# Fitting a helical minibinder to a Pseudomonas histidine phosphatase family protein

How does a small helical protein recognize a surface on which hydrocarbon and charge lie side by side? This site, on a histidine phosphatase family protein from Pseudomonas, mixes leucine, valine, proline and aromatic rings with glutamine, arginine and aspartate. A binder must cover nonpolar surface without stranding polar groups.

Target sequence: MQATRLTLMCHARTAAQKQARFGLDEPLDVAWLEKRAEIGREYRNVRGLLCGPELRTRQTAALLDNEPRLVQALADCDFGRWRGLSVDELLQTEPQQLQAWRDDPDAAPHGGESVSHLCRRVGDWLASLENTPGHWLAVTHPFVIRAALINVLGCPAAMVNRIDIEPLSVIDLRFNHVWRLRAQGPAREVLE

Starting binder, 63 residues: MTLIEKLFSIAKSNKGLMEELRRRMYERYGFSPEDPNLSPEQKEILKQVQLKILREFFQPIIQ

Computed backbone of the complex, before any changes:
């Protein structure tokens, strides 16, 4: 039986990330993208391409050769009333709520989705793929990728704050009786 | 609580943040953030340094 292989890709950079802002449904930063090599050639033969419903994940998926299927479980964490607000704004207006959100993965002071709920939602989605053989590529968000790692490694949810996800970075997950994180192979040496 | 006091509460929850606040305040401005006798001008400097340090701390977390 062929295992499930899942590559999770973070969306390309948006202006909100440069401004330390909780995301809105904004487009990708075109200037940043123009400085990057073409992405995704190694994924032309995946069984399928999945993406979150947001503009930033749809636009990133559109850079790839396959037709994406929208998956609601790959949606970003629901940040409620904090969408569009910067850390600077929240530090000035709601500093104690921002601290509570950082310190307690069950907290949802923004009225949206707690980090704990996100981890359960992503865990349920990972479980739904266990019998879906082949290589799948999913374009999603830093918090979804963090939540996937929490589930795969069995970490406390608060550890999401220890995981930094760069734009267009990928992680490889494989299911064979359990989900496993697959580390990348050695970096290629630069040939002279 | 004043904003400065609320921002101190956040910074004190992490030893590294308080150390960085003390370091920047002392090296750049020559006074301690914890001095009980700060002038209004020094309090404004403290607030701005607190906001900058905490913005840097939270930025990778929210991305």

The binder faces the site with its first and third helices and its C-terminus. All structures and binding effects here are computed and await experimental confirmation. Each variant makes one change to the template, the best design up to that point, and is compared with it.

## p.Gln59Ser

Shortening the binder's Gln59, in helix 3, to serine improves the modelled interface. Glutamine rests against target Ala20, whereas serine only grazes Ala20 and Val87. The contacts do not explain the gain, though a small side chain may be easier to accommodate here. Ser59 enters the template.

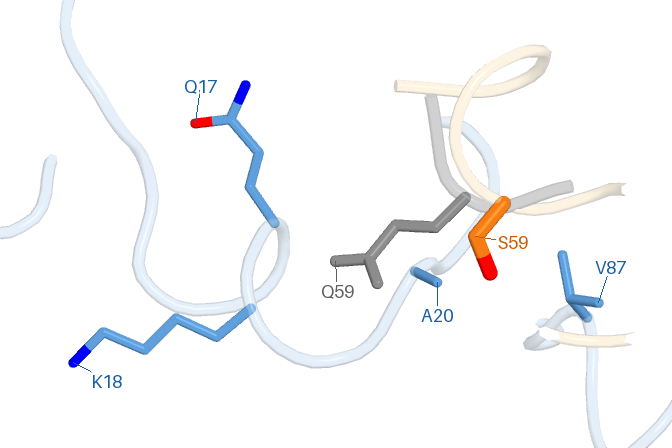
The p.Gln59Ser change near target Gln17, Lys18, Ala20 and Val87, with the old side chain gray, the new one orange and target residues blue. Each close-up shows one of several predicted models, with close polar atoms joined by dashes; the discussion ignores those that don't recur across predictions.

## p.Pro60Gly

With glycine replacing Pro60 in helix 3, computed binding goes down. Proline merely brushes target Asp164, and glycine brushes Asp164 and Arg146. Elsewhere, binder Asn14 loses its hydrogen bond to target Arg102, and binder Leu51 leaves target Gln92. A more flexible backbone may be responsible.

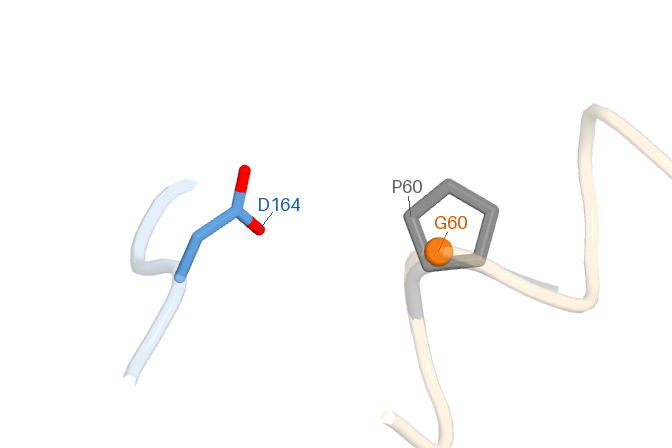
The p.Pro60Gly change beside target Asp164.

## p.Lys6Phe

Phenylalanine in place of Lys6, in helix 1, is predicted to be very harmful. Lysine lies along target Pro95 and Gln96, but the variant cannot be placed reliably. A rigid ring may suit this partly polar patch less well than a flexible chain with a charged tip.

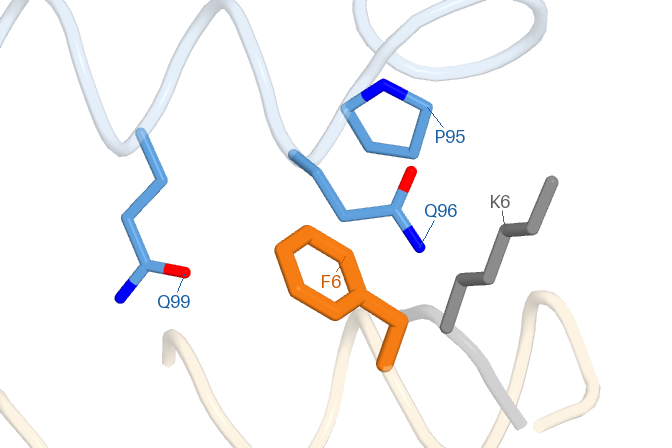
The p.Lys6Phe change with target Pro95, Gln96 and Gln99.

## p.Ile62His

The modelled interface deteriorates sharply when Ile62, at the end of helix 3, becomes histidine. Isoleucine nestles among target Ala20, Arg21, Phe22, Val87 and Trp101; histidine abandons them and only skims Gln17. Binder Ile61 also loses its backbone hydrogen bond to target Arg146. The largely nonpolar pocket appears ill suited to a polar ring.

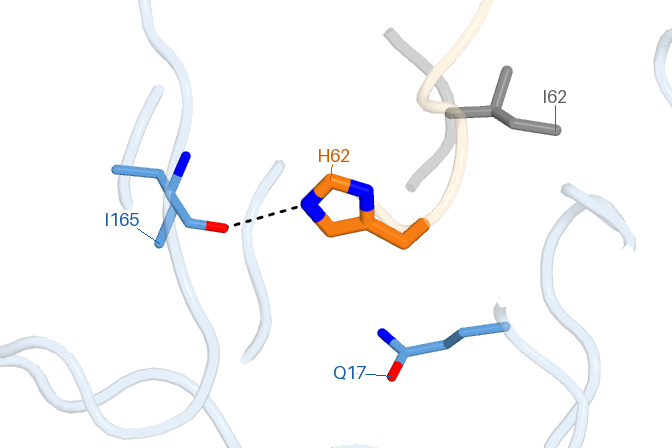
The p.Ile62His change near target Gln17 and Ile165, with the old binder laid onto the new pose.

## p.Leu7Thr

Threonine at position 7 of helix 1 comes out behind in the prediction. Like leucine, it touches target Pro95, but the binder's Asn14 and Leu51 lose their links to target Arg102 and Gln92. Being smaller and less favorable in helices, threonine may support this segment less well.

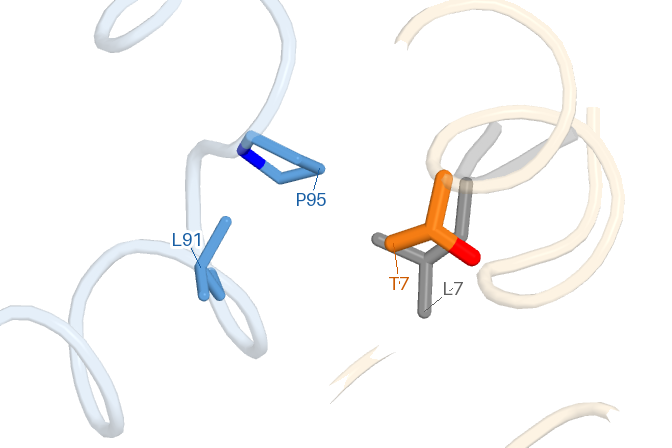
The p.Leu7Thr change beside target Leu91 and Pro95.

## p.Phe58Asn

Predicted binding is greatly reduced by asparagine at position 58 of helix 3. Phenylalanine spans target Val87, Leu91, Leu98, Gln99 and Arg102, whereas asparagine reaches only Val87 and Leu98. Hydrogen bonds from binder Ser13 and Asn14 also disappear. A small amide probably leaves this greasy hollow underfilled.

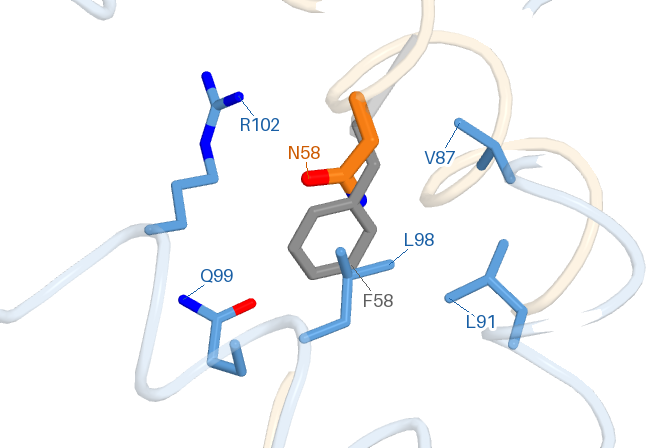
The p.Phe58Asn change among target Val87, Leu91, Leu98, Gln99 and Arg102.

## p.Asn14His

Exchanging the binder's loop residue Asn14 for histidine leaves predicted binding essentially unchanged. Asparagine hydrogen-bonds to target Arg102, and histidine bonds to neighboring Asp103 instead. One polar contact seems to substitute for another, and the template keeps asparagine.

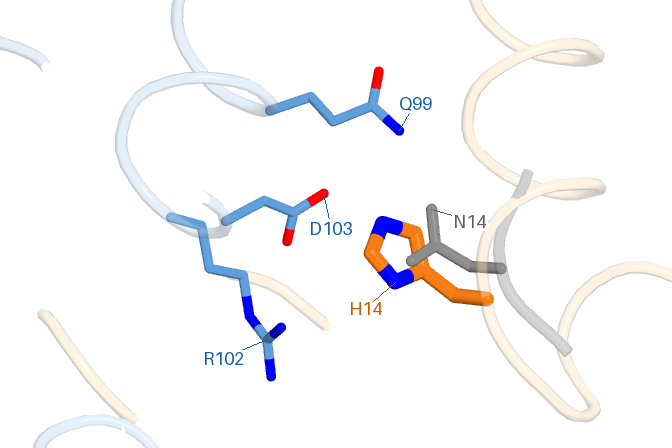
The p.Asn14His change near target Gln99, Arg102 and Asp103.

## p.Arg55Gly

Computed binding falls steeply when glycine replaces Arg55 in helix 3. Arginine lies against target Asp88 and forms a salt bridge with it; the variant has no dependable modelled placement. Glycine both removes the charge and tends to destabilize helices, so either effect could contribute.

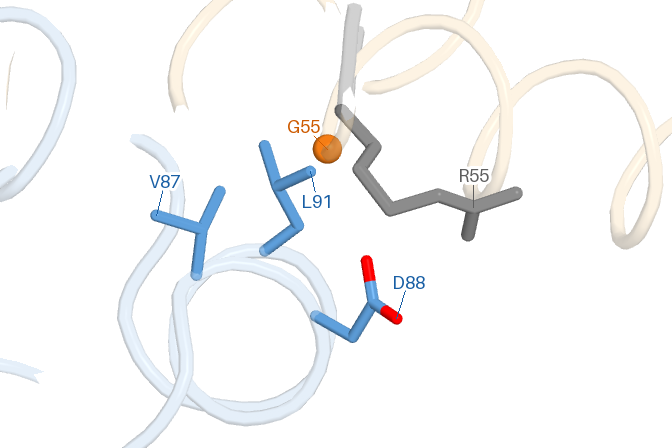
The p.Arg55Gly change with target Val87, Asp88 and Leu91.

## p.Phe58Tyr

Adding a hydroxyl to the binder's Phe58 puts the variant far behind in the prediction. Tyrosine retains contact with target Val87, Leu91, Leu98 and Arg102 and hydrogen-bonds to the backbone of Gln99, while binder Asn14 loses its bond to Arg102. These contacts hardly explain so large a loss; crowding or desolvation of the hydroxyl may contribute.

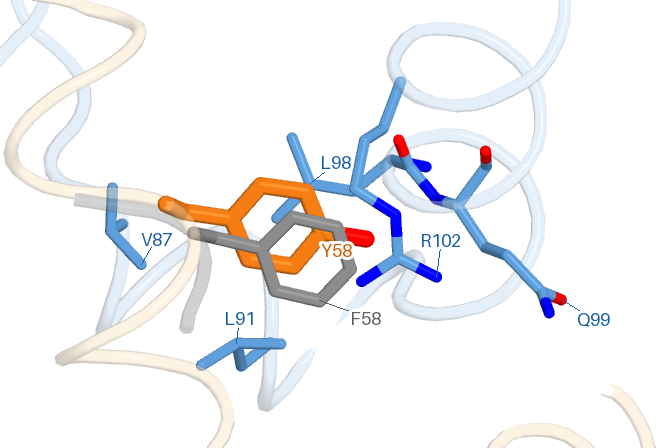
The p.Phe58Tyr change among target Val87, Leu91, Leu98, Gln99 and Arg102.

## p.Leu51Phe

Enlarging Leu51 of helix 3 to phenylalanine is predicted to be harmless, with no clear benefit. The ring keeps leucine's contacts with target Leu91 and Gln92 and adds Asp88, while binder Phe58 parts from target Gln99. There seems to be room for either hydrophobic residue, and leucine stays.

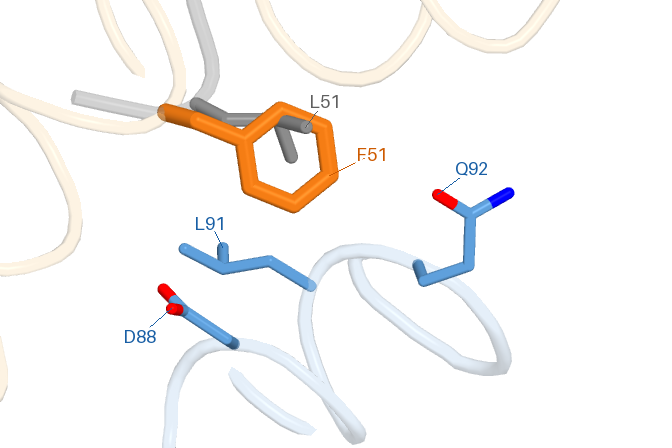
The p.Leu51Phe change beside target Asp88, Leu91 and Gln92.

## p.Phe58Val

With valine at binder position 58, the modelled interface deteriorates severely. Of phenylalanine's partners on the target, only Val87 and Arg102 remain. The binder shifts: its Lys6 and Ile10 leave target Pro95, and Lys6 forms a salt bridge with Asp104. Nonpolar character alone is apparently insufficient without the ring's size and shape.

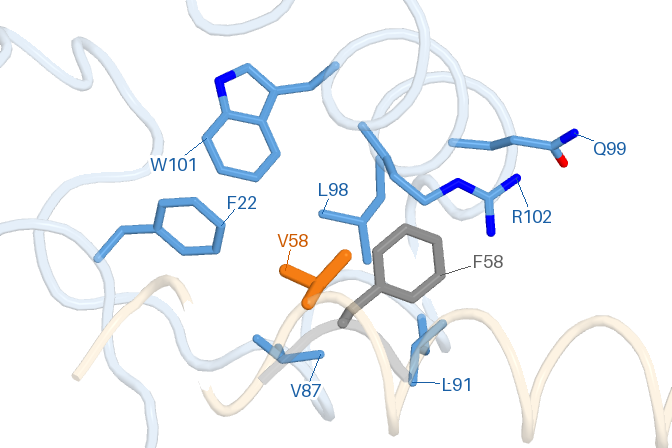
The p.Phe58Val change with target Phe22, Val87, Leu91, Leu98, Gln99, Trp101 and Arg102.

## p.Leu3Tyr

Tyrosine for Leu3, early in helix 1, reduces predicted binding. It keeps leucine's contact with target Gln92 and also reaches Leu91, hydrogen-bonding to that residue's backbone. However, binder Leu51 loses Gln92, and binder Asn14 loses target Arg102. The bulkier ring may gain its contacts at the expense of the overall fit.

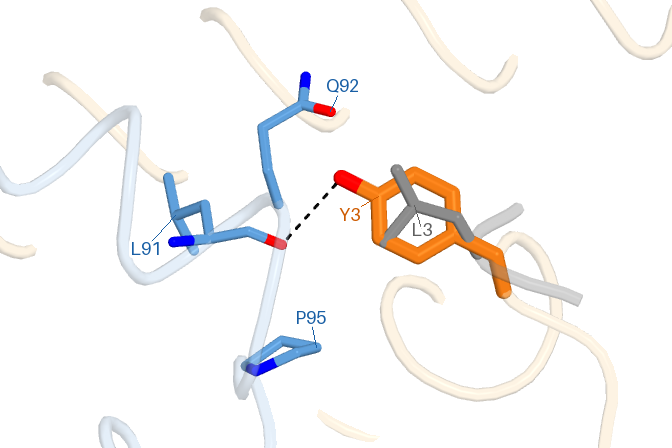
The p.Leu3Tyr change near target Leu91, Gln92 and Pro95.

## p.Pro60Asn

Replacing the binder's Pro60 with asparagine is predicted to be harmful. As with glycine, proline's faint contact with target Asp164 extends to Arg146, and binder Asn14 and Leu51 lose the same interactions. The shared pattern suggests that proline matters by restraining the backbone.

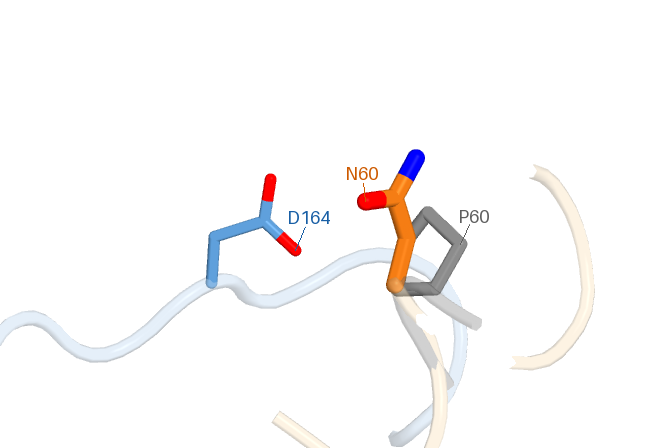
The p.Pro60Asn change beside target Asp164.

## p.Ile61Phe

Computed binding goes up when Ile61, late in helix 3, becomes phenylalanine. Contacts with target Arg102 and Asn161 persist, as does the backbone hydrogen bond to Arg146, but Trp101 is no longer engaged. Binder Ser13 and Phe58 lose target Gln99 and Val87, respectively. The contacts leave the gain unexplained, although a flat ring may suit the arginine's surface. Phe61 joins Ser59 in the template.

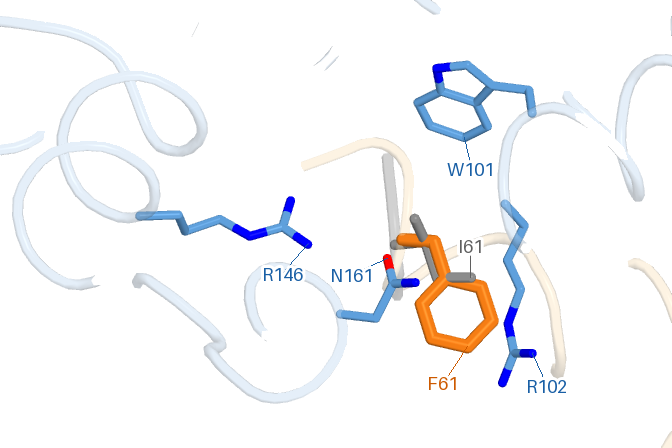
The p.Ile61Phe change among target Trp101, Arg102, Arg146 and Asn161.

## p.Ile10Val

Trimming Ile10 of helix 1 to valine greatly reduces predicted binding. Isoleucine covers target Pro95 and Gln99, while the variant yields no trustworthy arrangement of the complex. Although only a methylene group is lost, that reach may be needed to seat the helix.

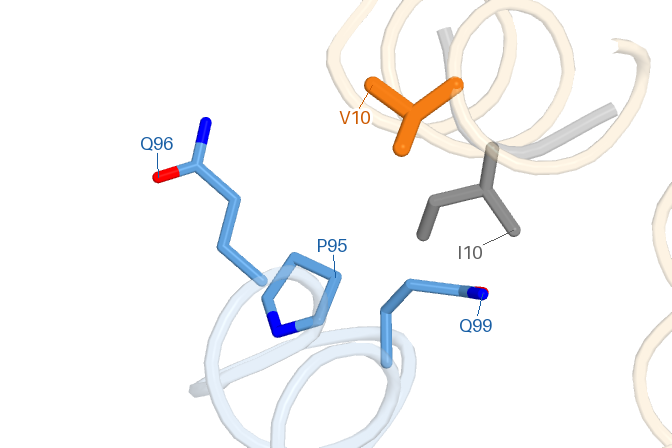
The p.Ile10Val change with target Pro95, Gln96 and Gln99.

## p.Gln63Asn

Asparagine in place of the binder's terminal Gln63 comes out about level in the prediction. The shorter residue loses target Gln17 but preserves the backbone hydrogen bond to Arg146, and binder Phe58 regains target Val87. The main chain may matter more here than side-chain length. Glutamine is retained.

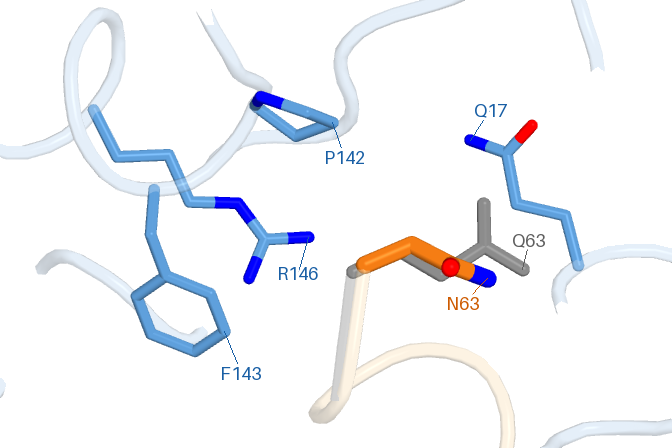
The p.Gln63Asn change near target Gln17, Pro142, Phe143 and Arg146.

## p.Asn14Asp

Aspartate at loop position 14 sends computed binding down sharply. In this template, asparagine only lightly meets target Gln99 and Arg102, and the variant's placement is too uncertain to interpret. Since histidine could bond to target Asp103, repulsion from that carboxylate is plausible, despite the nearby arginine.

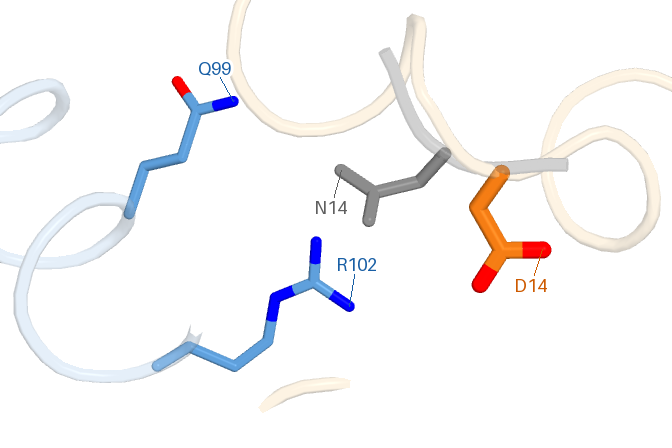
The p.Asn14Asp change beside target Gln99 and Arg102.

## p.Phe58Tyr with Phe61 present

On the newer template, tyrosine at binder position 58 is again predicted to be very harmful. It keeps phenylalanine's contacts with target Leu91, Leu98, Gln99 and Arg102 and adds Val87. Binder Ser13 gains a hydrogen bond to Gln99, and Phe61 reaches target Trp101, though Leu51 loses target Gln92. The contacts again fail to explain the loss, leaving the hydroxyl as the suspect.

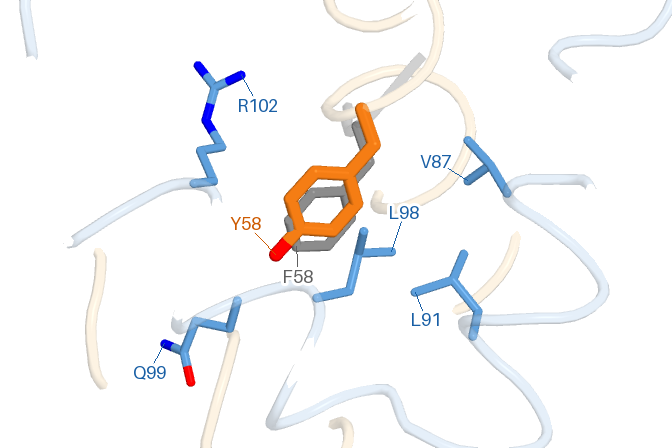
The p.Phe58Tyr change with target Val87, Leu91, Leu98, Gln99 and Arg102.

## What the site asks of a binder

The best design is p.Gln59Ser/p.Ile61Phe, which has a confidently modelled interface and better predicted binding than the starting binder.

Final sequence: MTLIEKLFSIAKSNKGLMEELRRRMYERYGFSPEDPNLSPEQKEILKQVQLKILREFFSPFIQ

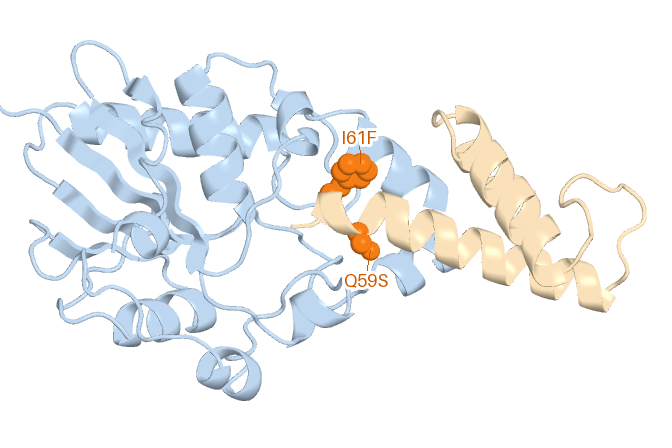
The final complex, with the target pale blue, the binder pale orange and side chains that differ from the start shown as orange spheres.

The predictions favor well-fitted nonpolar anchors on the binder: Phe58 against target Leu91, Leu98 and Arg102; Ile62 in the pocket by Phe22, Val87 and Trp101; and Ile10 and Leu7 over Pro95. Around these, they favor Arg55 opposite target Asp88, flexible Lys6, Leu3, small Ser59, rigid Pro60 and aromatic Phe61, with backbone groups at 61 and 63 meeting target Arg146.

Binder position 51 accepts leucine or phenylalanine, position 63 either amide, and position 14 asparagine or histidine. The predictions disfavor shrinking the anchors or making them more polar, placing aromatic rings at 3 or 6, removing Arg55 or Pro60, and introducing a negative charge at 14. At this site, an extra contact or hydrogen bond does not by itself improve predicted binding.